# Fitting a nanobody to a GntR family regulator

The surface covered by the binder is a largely nonpolar stretch of a GntR family transcriptional regulator. A loop with exposed backbone runs through its middle, bordered by helix and strand residues. The binder is a nanobody, whose framework supports the loops CDR1, CDR2 and CDR3.

Target sequence: MNVALLSIQIDRGSGIPVYLQVEERIRMLVRQGALVPGAALPTVRELAVELGVNANTVSRVYRQLQSDGVLVLERGVGTFVALEGAGIGGAMPKRDFNLLSKKAKEFIHLAKEAGMGSTETSQFIETLWKEVDDVKR

Starting nanobody: QVQLQESGGGLVQPGGSLRLSCAASGSDFSRYYFGWYRQVPGKERELVATITTSGGALFADSARGRFTISRGNAKNTVYLQMNNLKPEDTAVYYCWSNDRLRIGINTWGQGTQVTVSS

Backbone model:
């Protein structure tokens, strides 16, 4: 039952502010169920080191996500994914990975029909990823 | 990659107690956050408690005051002490871990059944 593992990757060439990239990635991890309700998050310092970003950036992200009800700070205890009833999109049940997998396989089939190898296909996805606007809701 | 094995489940009468254990192996115990989640058939898995590397704990409202969570770093084991058990606590209890350094990386145990019944 290991979920395919989603680290936060920062694209400094994208033109998107780093704090927004981190914020949206955490929302997606929660929404996808990779960060389950009640999961502990790293301290601000730990995540800043892991991502290679300023601690103030992570602090800003954590405050915003707490304000939005995605995270909860238990003072003296830690920062956690909010449990429920907070009205956050990330507290919803995991996305239906069966549907996502089905669509991905359909795409891969088309790529193979076009003669694309795995590496070329991955690069193609990376290009399209940058062209698709982030989903707010 | 950490591996998790639960034990300690069983049948208990209302008002009774059980202690669940989760032995962690295969990686550095201090790297992970841990928790206990439970699932009733037909429902989503829900939080019981989580614990940080420093011992800070978060509890679901249903567990607060009745359950405690602890980690025995010398034994690479996480414990859930469940007191004053109620029929609504009947569920499969899963040990869970999250990689402290690479967020979003989870491991789940296979679960242990707890049944609270007269």
């Amino acid at each position: 039952m290991n979920v395919a593992l989603l680290s936060i990757q920062i694209d400094r060439g994208s033109g998107i502010p780093v704090y927004l990239q981190v914020e949206e990635r955490i929302r997606m991890l929660v929404r996808q169920g990779a960060l389950v309700p009640g999961a502990a998050l790293p301290t601000v310092r730990e995540l800043a080191v892991e991502l290679g970003v300023n601690a103030n950036t992570v602090s800003r992200v954590y405050r915003q996500l707490q304000s939005d009800g995605v995270l909860v700070l238990e003072r003296g205890v830690g920062t956690f994914v909010a449990l429920e009833g907070a009205g956050i999109g990330g507290a919803m049940p995991k996305r239906d990975f069966n549907l996502l997998s089905k669509k991905a396989k359909e795409f891969i089939h088309l790529a193979k029909e076009a003669g694309m190898g795995s590496t070329e296909t991955s690069q193609f996805i990376e290009t399209l990823w940058k062209e698709v606007d982030d989903v707010k809701r | 990659q950490v591996q998790l094995q639960e034990s300690g489940g069983g049948l208990v009468q209302p008002g009774g107690s059980l202690r669940l254990s989760c032995a962690a192996s295969g990686s550095d115990f201090s790297r992970y956050y841990f928790g206990w989640y439970r699932q009733v058939p037909g429902k989503e898995r829900e939080l019981v408690a989580t614990i940080t590397t420093s011992g800070g704990a978060l509890f679901a409202d249903s567990a607060r005051g009745r359950f405690t969570i602890s980690r025995g770093n010398a034994k690479n084991t996480v414990y859930l002490q469940m007191n004053n058990l109620k029929p609504e606590d009947t569920a499969v209890y899963y040990c869970w871990s999250n990689d402290r350094l690479r967020i979003g990386i989870n491991t789940w145990g296979q679960g242990t059944q707890v049944t609270v019944s007269s």

Numbering is sequential along each chain and does not follow an antibody scheme. All structures and binding effects described here come from computation, and none has been measured.

At the outset, the nanobody's Y33, Y37, T50 and N106 hydrogen-bond to the target's backbone between A34 and L41. Its I103 lies among nonpolar target side chains, and its R100 forms a salt bridge with target E46. Every mutation is in the nanobody, and each mutant is compared with the working design, the best one so far.

## 1. Y33→F

With Y33→F in CDR1, predicted binding is improved. Tyrosine lies against target A40 and L41 and hydrogen-bonds to the L41 backbone. Phenylalanine gives up that bond but keeps both neighbours and adds target P42. Closer nonpolar contact may outweigh the lost hydroxyl. This mutant becomes the working design.

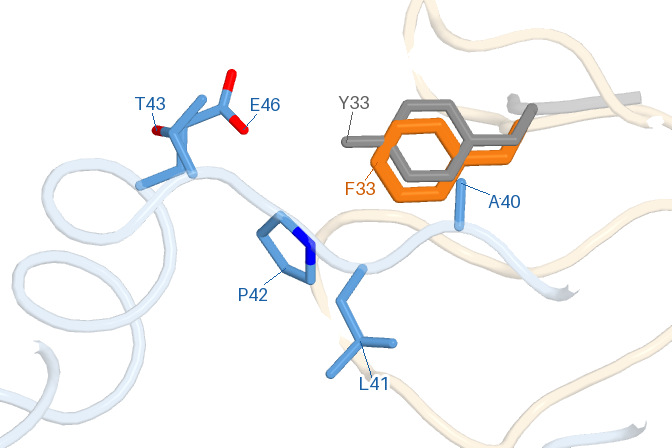
Y33→F beside target A40, L41 and P42, with the old side chain gray, the new one orange and target residues blue. The close-ups each come from a single predicted structure, whose polar contacts are dashed; only those that persist from model to model count as bonds in the text.

## 2. T52→S + L101→N + G104→A

Predicted binding is sharply reduced by T52→S + L101→N + G104→A. In CDR2, serine loses threonine's contact with target F80. In CDR3, N101 presses closer to target E50, while A104 meets target L29 and bonds through its backbone to S7. Losing the F80 contact could be costly, but the individual effects cannot be separated. None of these mutations is kept.

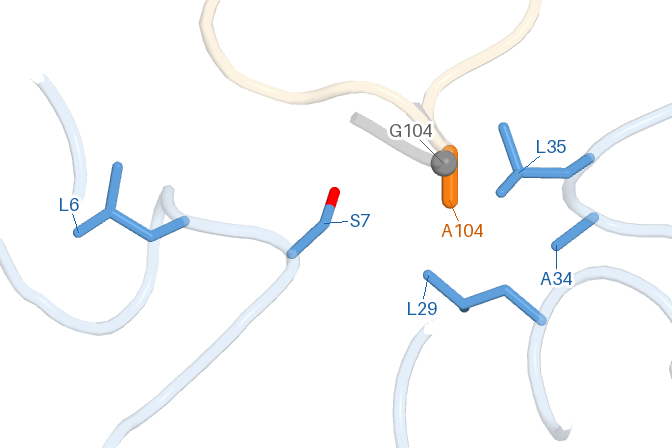
G104→A with target S7, L29, A34 and L35.

## 3. G56→S

G56→S, in CDR2, leaves predicted binding reduced. Glycine only grazes target V77, whereas serine rests against it. An added contact need not help: a hydroxyl is a poor partner for valine, and the loop may depend on backbone angles that glycine adopts more easily. G56 stays.

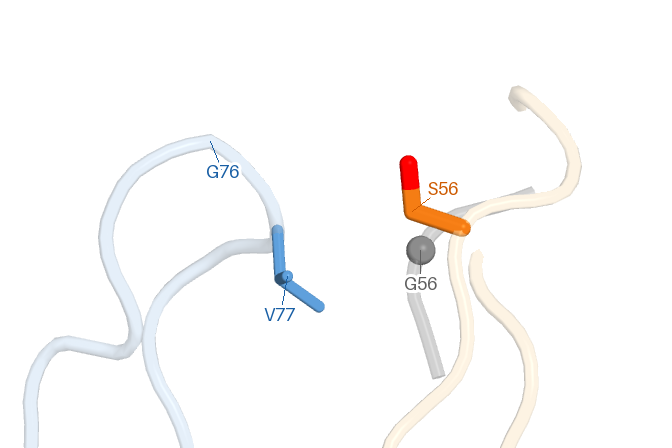
G56→S next to target G76 and V77.

## 4. T50→P + G56→H + F59→T

For the CDR2 combination T50→P + G56→H + F59→T, predicted binding is greatly reduced. The mutant cannot be placed reliably on the target, so its contacts are unknown. Proline lacks the hydroxyl with which T50 can bond to the target's G38 backbone, and histidine adds bulk near target V77. Either might matter, as might the change at F59, which only brushes target L83. The working design stands.

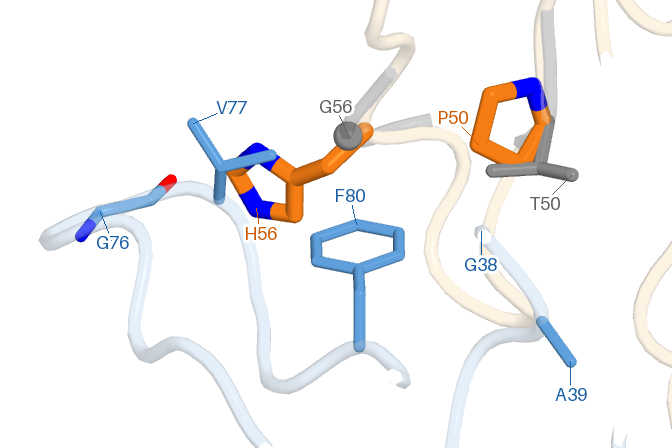
T50→P and G56→H, overlaid on the earlier design's pose, near target G38, V77 and F80.

## 5. N98→Q

After N98→Q in CDR3, predicted binding is essentially unchanged. Asparagine sits at the margin of target L35 and A40. The longer glutamine reaches the A40 backbone with a hydrogen bond, and the nanobody's L101 gains contact with target E46. The contacts do not explain why these additions bring no benefit, and N98 is retained.

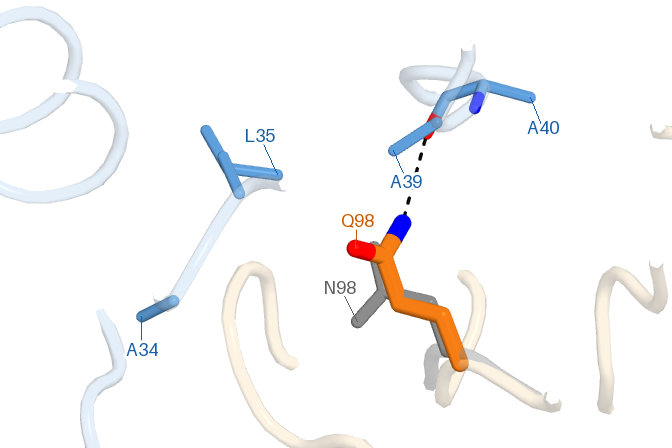
N98→Q near target L35, A39 and A40.

## 6. L101→T

Predicted binding is reduced when CDR3 carries L101→T. Leucine is only marginally in contact with target E50, while threonine settles against it, and the nanobody's L58 picks up target L83. These gains do not account for the decline, though a side chain branched next to the backbone might alter the loop's shape. Leucine is kept.

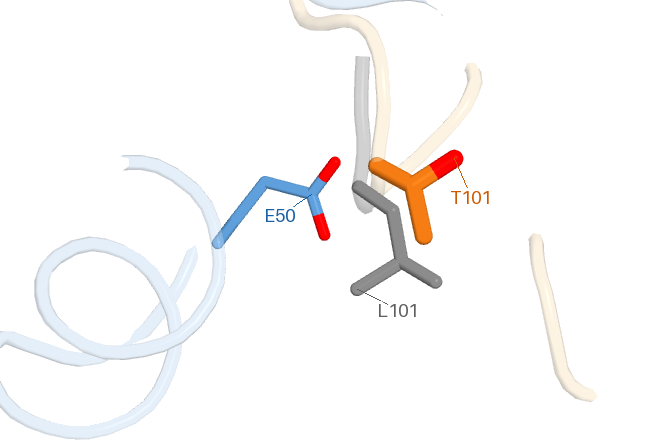
L101→T beside target E50.

## 7. F33→N + G104→V + N106→Q

The combination F33→N + G104→V + N106→Q gives improved predicted binding. Valine fills space that glycine left open, meeting target S7, L29 and L35. Of phenylalanine's partners, N33 retains only target A40, and Q106 lacks the bond that N106 made to the target's A34 backbone. Nearby, the nanobody's I103 shifts from target I8 and L29 toward L35.

Valine's nonpolar contacts are a plausible source of the gain, but this mutant cannot assign the credit. The whole set enters the working design.

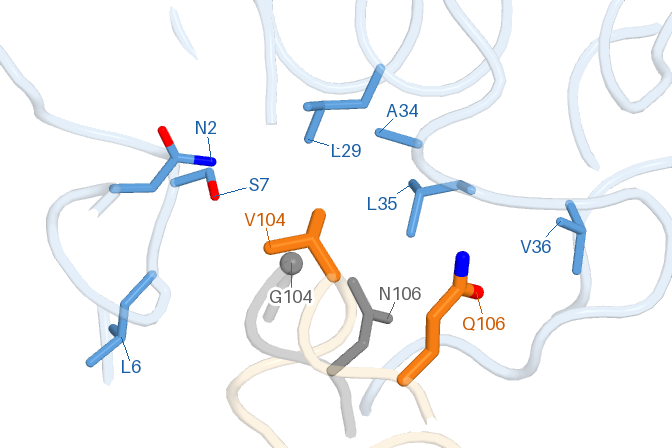
G104→V and N106→Q with target S7, L29, A34, L35 and V36.

## 8. I103→G

I103→G causes a large reduction in predicted binding. At this CDR3 position, isoleucine nestles among target L35, L41 and P42, whereas glycine merely skims L6, A34 and L35. The nanobody's V104 gains target L6, evidently without compensating. Removing the side chain probably empties a hydrophobic pocket and loosens the loop, so I103 remains.

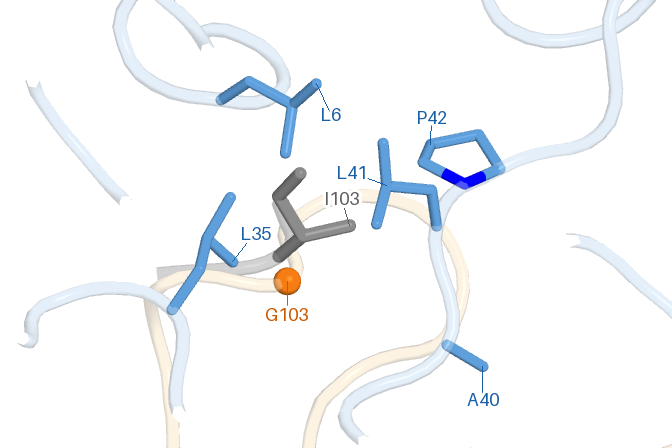
I103→G among target L6, L35, L41 and P42.

## 9. Q106→N

With the reversion Q106→N, predicted binding is reduced. Asparagine restores the hydrogen bond to target A34, which glutamine only brushes here. However, the nanobody's V104 loses target L35, and its L101 loses target E46. The shorter side chain may make its bond at the expense of the rest of CDR3. This single change shows that glutamine is preferred in this setting, and it stays.

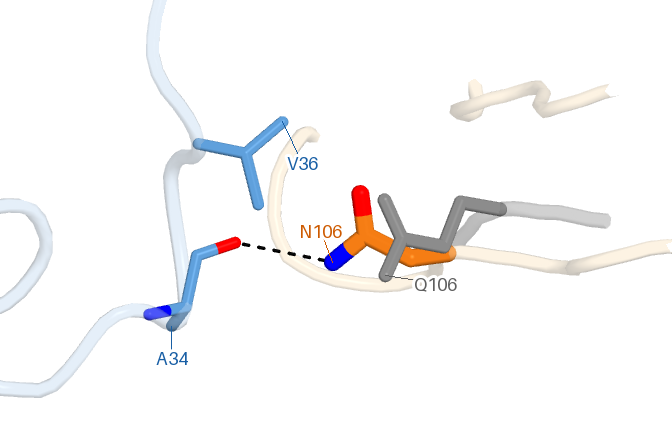
Q106→N near target A34 and V36.

## 10. N33→F + A57→E + L58→V

Predicted binding is strongly reduced for N33→F + A57→E + L58→V. F33 regains target L41, and E57, like alanine, hardly reaches target V77. V58 keeps target F80 but trades E74 for L83, while the nanobody's V104 loses target L35. Phenylalanine did well at position 33 earlier, so the CDR2 mutations are reasonable suspects, although its surroundings have since changed. The mutant is set aside.

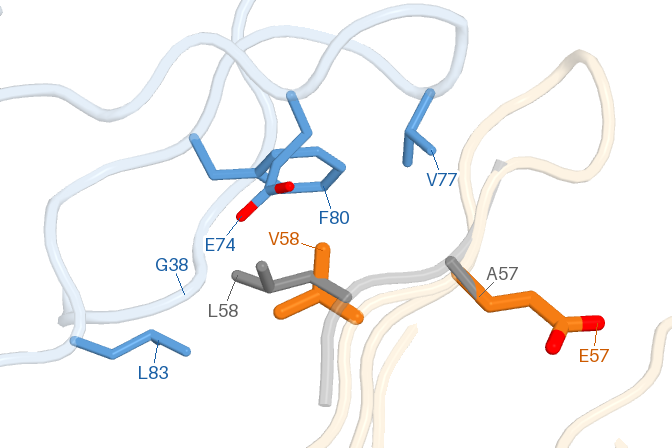
L58→V and A57→E with target E74, V77, F80 and L83.

## 11. N98→Q

When N98→Q is made in the present working design, predicted binding is improved. Asparagine only skirts target A39 and A40, but glutamine both lies against A40 and bonds to its backbone. The nanobody's I103 gains a backbone-to-backbone bond with target L5, and Q106 now bonds to target A34. Meanwhile, N33 loses target A40, L101 loses target E46, and V104 loses target L35.

The same mutation was neutral in mutant 5. Perhaps the small N33 leaves room that F33 did not, although positions 104 and 106 also differ. Q98 is carried forward.

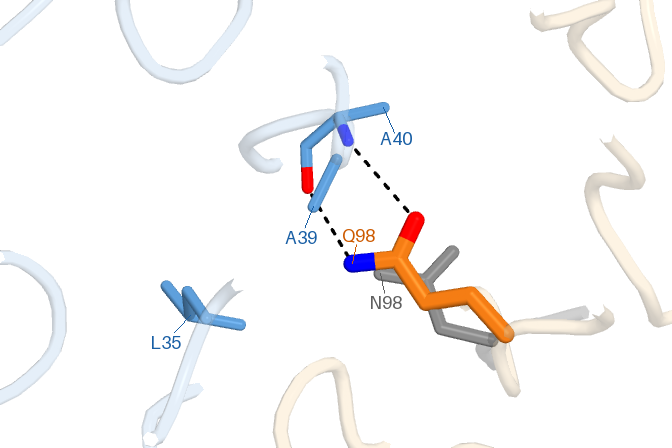
N98→Q alongside target L35, A39 and A40.

## 12. G56→I + W96→M + Q98→M

G56→I + W96→M + Q98→M greatly reduces predicted binding. No trustworthy arrangement of the complex emerges. In the working design, W96 of CDR3 covers target V36 and A39, and Q98 bonds to target A40. Methionine offers neither the broad ring nor the amide, while isoleucine adds bulk at position 56. Any of these could contribute, and none is adopted.

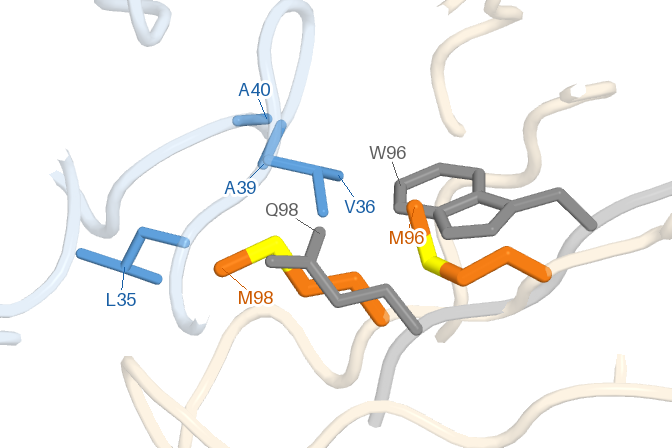
Q98→M and W96→M near target V36, A39 and A40.

## 13. F59→W + R102→L + I103→F

With F59→W + R102→L + I103→F, predicted binding is again much reduced. W59 stays at the fringe of target L83, and L102 meets target V3, where arginine only grazed A4 and L5. F103 keeps target L35 and P42 but loses L6, L41 and the backbone bond to L5. A rigid ring may fit this pocket poorly, though the other mutations cloud that reading. The working design is retained.

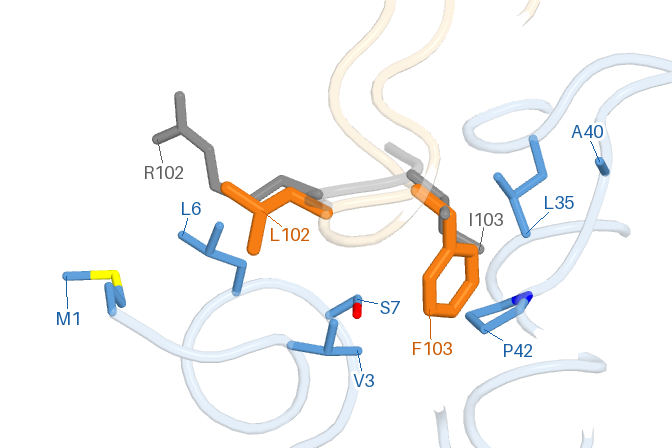
I103→F and R102→L with target V3, L6, L35 and P42.

## 14. V104→H

Predicted binding is reduced by V104→H. Histidine preserves valine's contact with target L29 and adds a hydrogen bond to S7. However, the nanobody's Q106 switches its bond from the backbone of target A34 to G33. The larger, more polar ring may nudge the loop out of its preferred position. Valine stays.

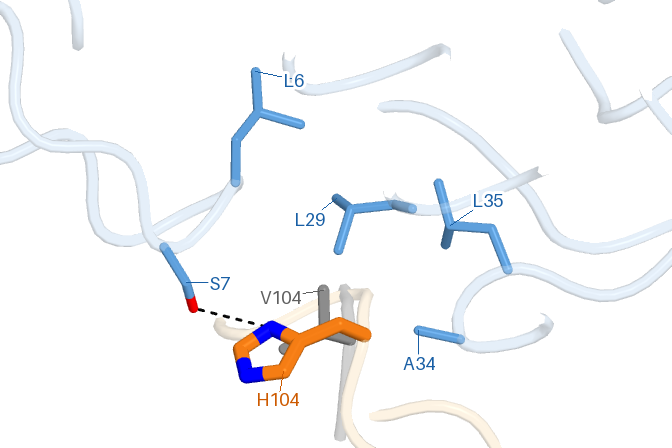
V104→H near target S7, L29 and A34.

## 15. R100→K

R100→K, in CDR3, leaves predicted binding about the same. Lysine forms the salt bridge with target E46 just as arginine does, which suggests that a positive charge on a long side chain is sufficient. The working design keeps R100.

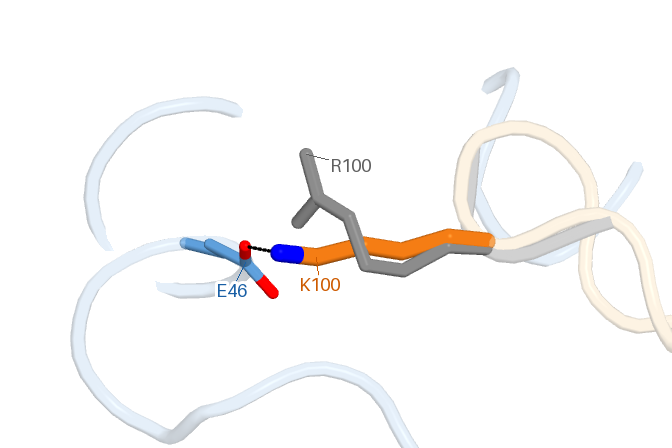
R100→K facing target E46.

## 16. V104→F

For V104→F, predicted binding is reduced. Phenylalanine extends beyond target L29 to L6 and L35, yet the distant framework residue L47 loses target G38, hinting that the nanobody shifts to accommodate the ring. Since polar histidine and nonpolar phenylalanine both fall short, size or shape is the likelier problem. V104 is kept.

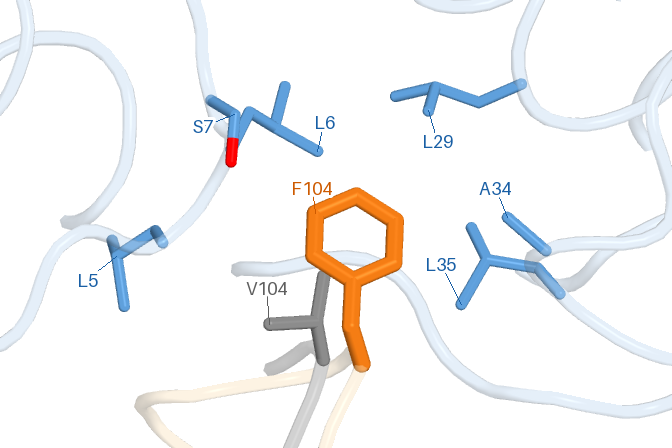
V104→F among target L6, L29 and L35.

## 17. V104→I

With V104→I, predicted binding is effectively unchanged. Isoleucine holds valine's contact with target L29 and also touches S7. It shares valine's branched shape, and the site seems to tolerate the extra carbon without rewarding it. Valine remains in the working design.

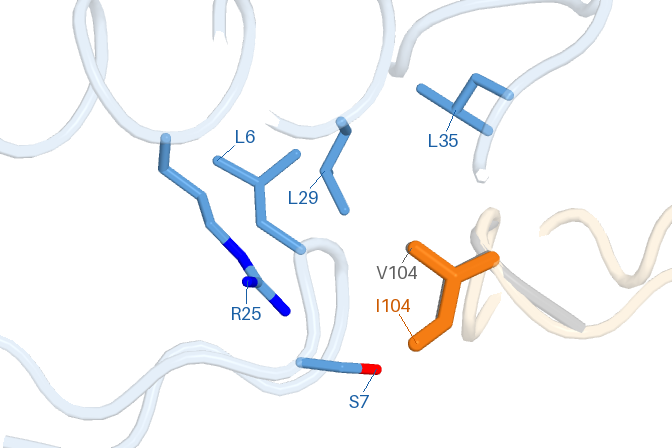
V104→I near target S7, L29 and L35, with the old binder overlaid on the new pose.

## 18. Q106→L

Predicted binding is markedly reduced by Q106→L. Leucine lies against target V36 but cannot reproduce glutamine's bond to the A34 backbone. Elsewhere, the nanobody's W96 loses target V36 and its I103 loses target L41, so leucine may be displacing useful contacts. The missing bond is probably only part of the story, since asparagine made it and still trailed glutamine. Q106 stays.

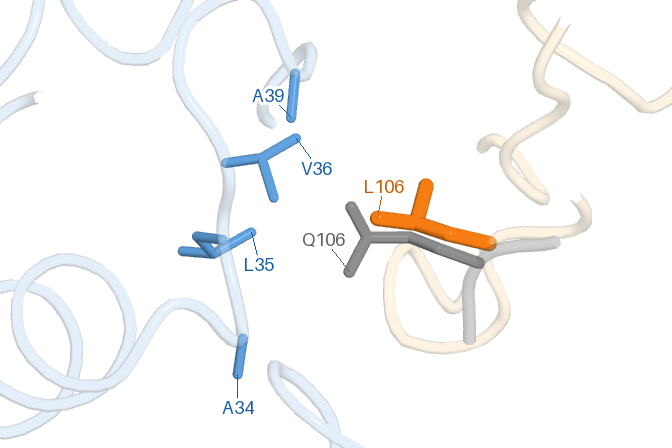
Q106→L beside target A34, L35 and V36.

## The final design

The best design overall is mutant 11, which differs from the start by Y33→N + N98→Q + G104→V + N106→Q. Its predicted binding is greatly improved over the starting nanobody's, and its interface is modelled with confidence.

Final nanobody: QVQLQESGGGLVQPGGSLRLSCAASGSDFSRYNFGWYRQVPGKERELVATITTSGGALFADSARGRFTISRGNAKNTVYLQMNNLKPEDTAVYYCWSQDRLRIVIQTWGQGTQVTVSS

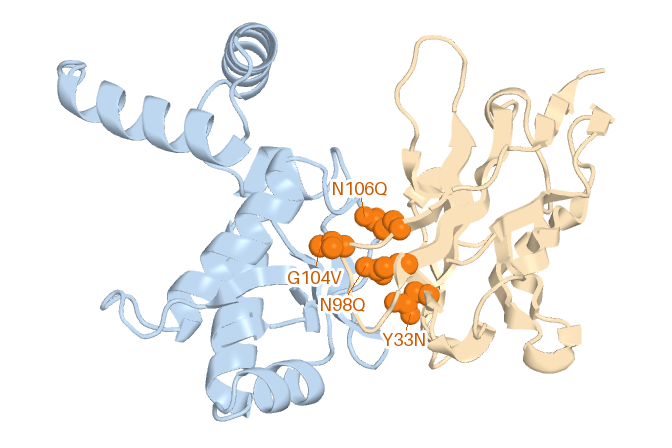
The final complex, with the target pale blue, the binder pale orange and side chains that differ from the start as orange spheres.

## What this target wants from a binder

The predictions favor a binder that combines hydrogen bonds to the target's loop backbone with well-fitted nonpolar side chains. The nanobody's Y37, T50, Q98 and Q106 bond to target P37, G38, A40 and A34, respectively. Glutamine is preferred at 106, and also at 98 once N33, V104 and Q106 are present.

In CDR3, the predictions favor isoleucine at 103 for the pocket formed by target L6, L35, L41 and P42. Position 104 suits valine or isoleucine against target L29, and position 100 accepts arginine or lysine opposite target E46. Further contact comes from W96 over target V36 and A39, L47 beside target G38 and L83, and T52 and L58 against target F80, although none of these was varied alone.

The changes to avoid, by prediction, are glycine at 103, rings at 104, leucine or asparagine at 106, threonine at 101 and serine in place of G56. Several of these add contacts and still fare worse, so the predictions favor side chains that fit without disturbing their neighbours.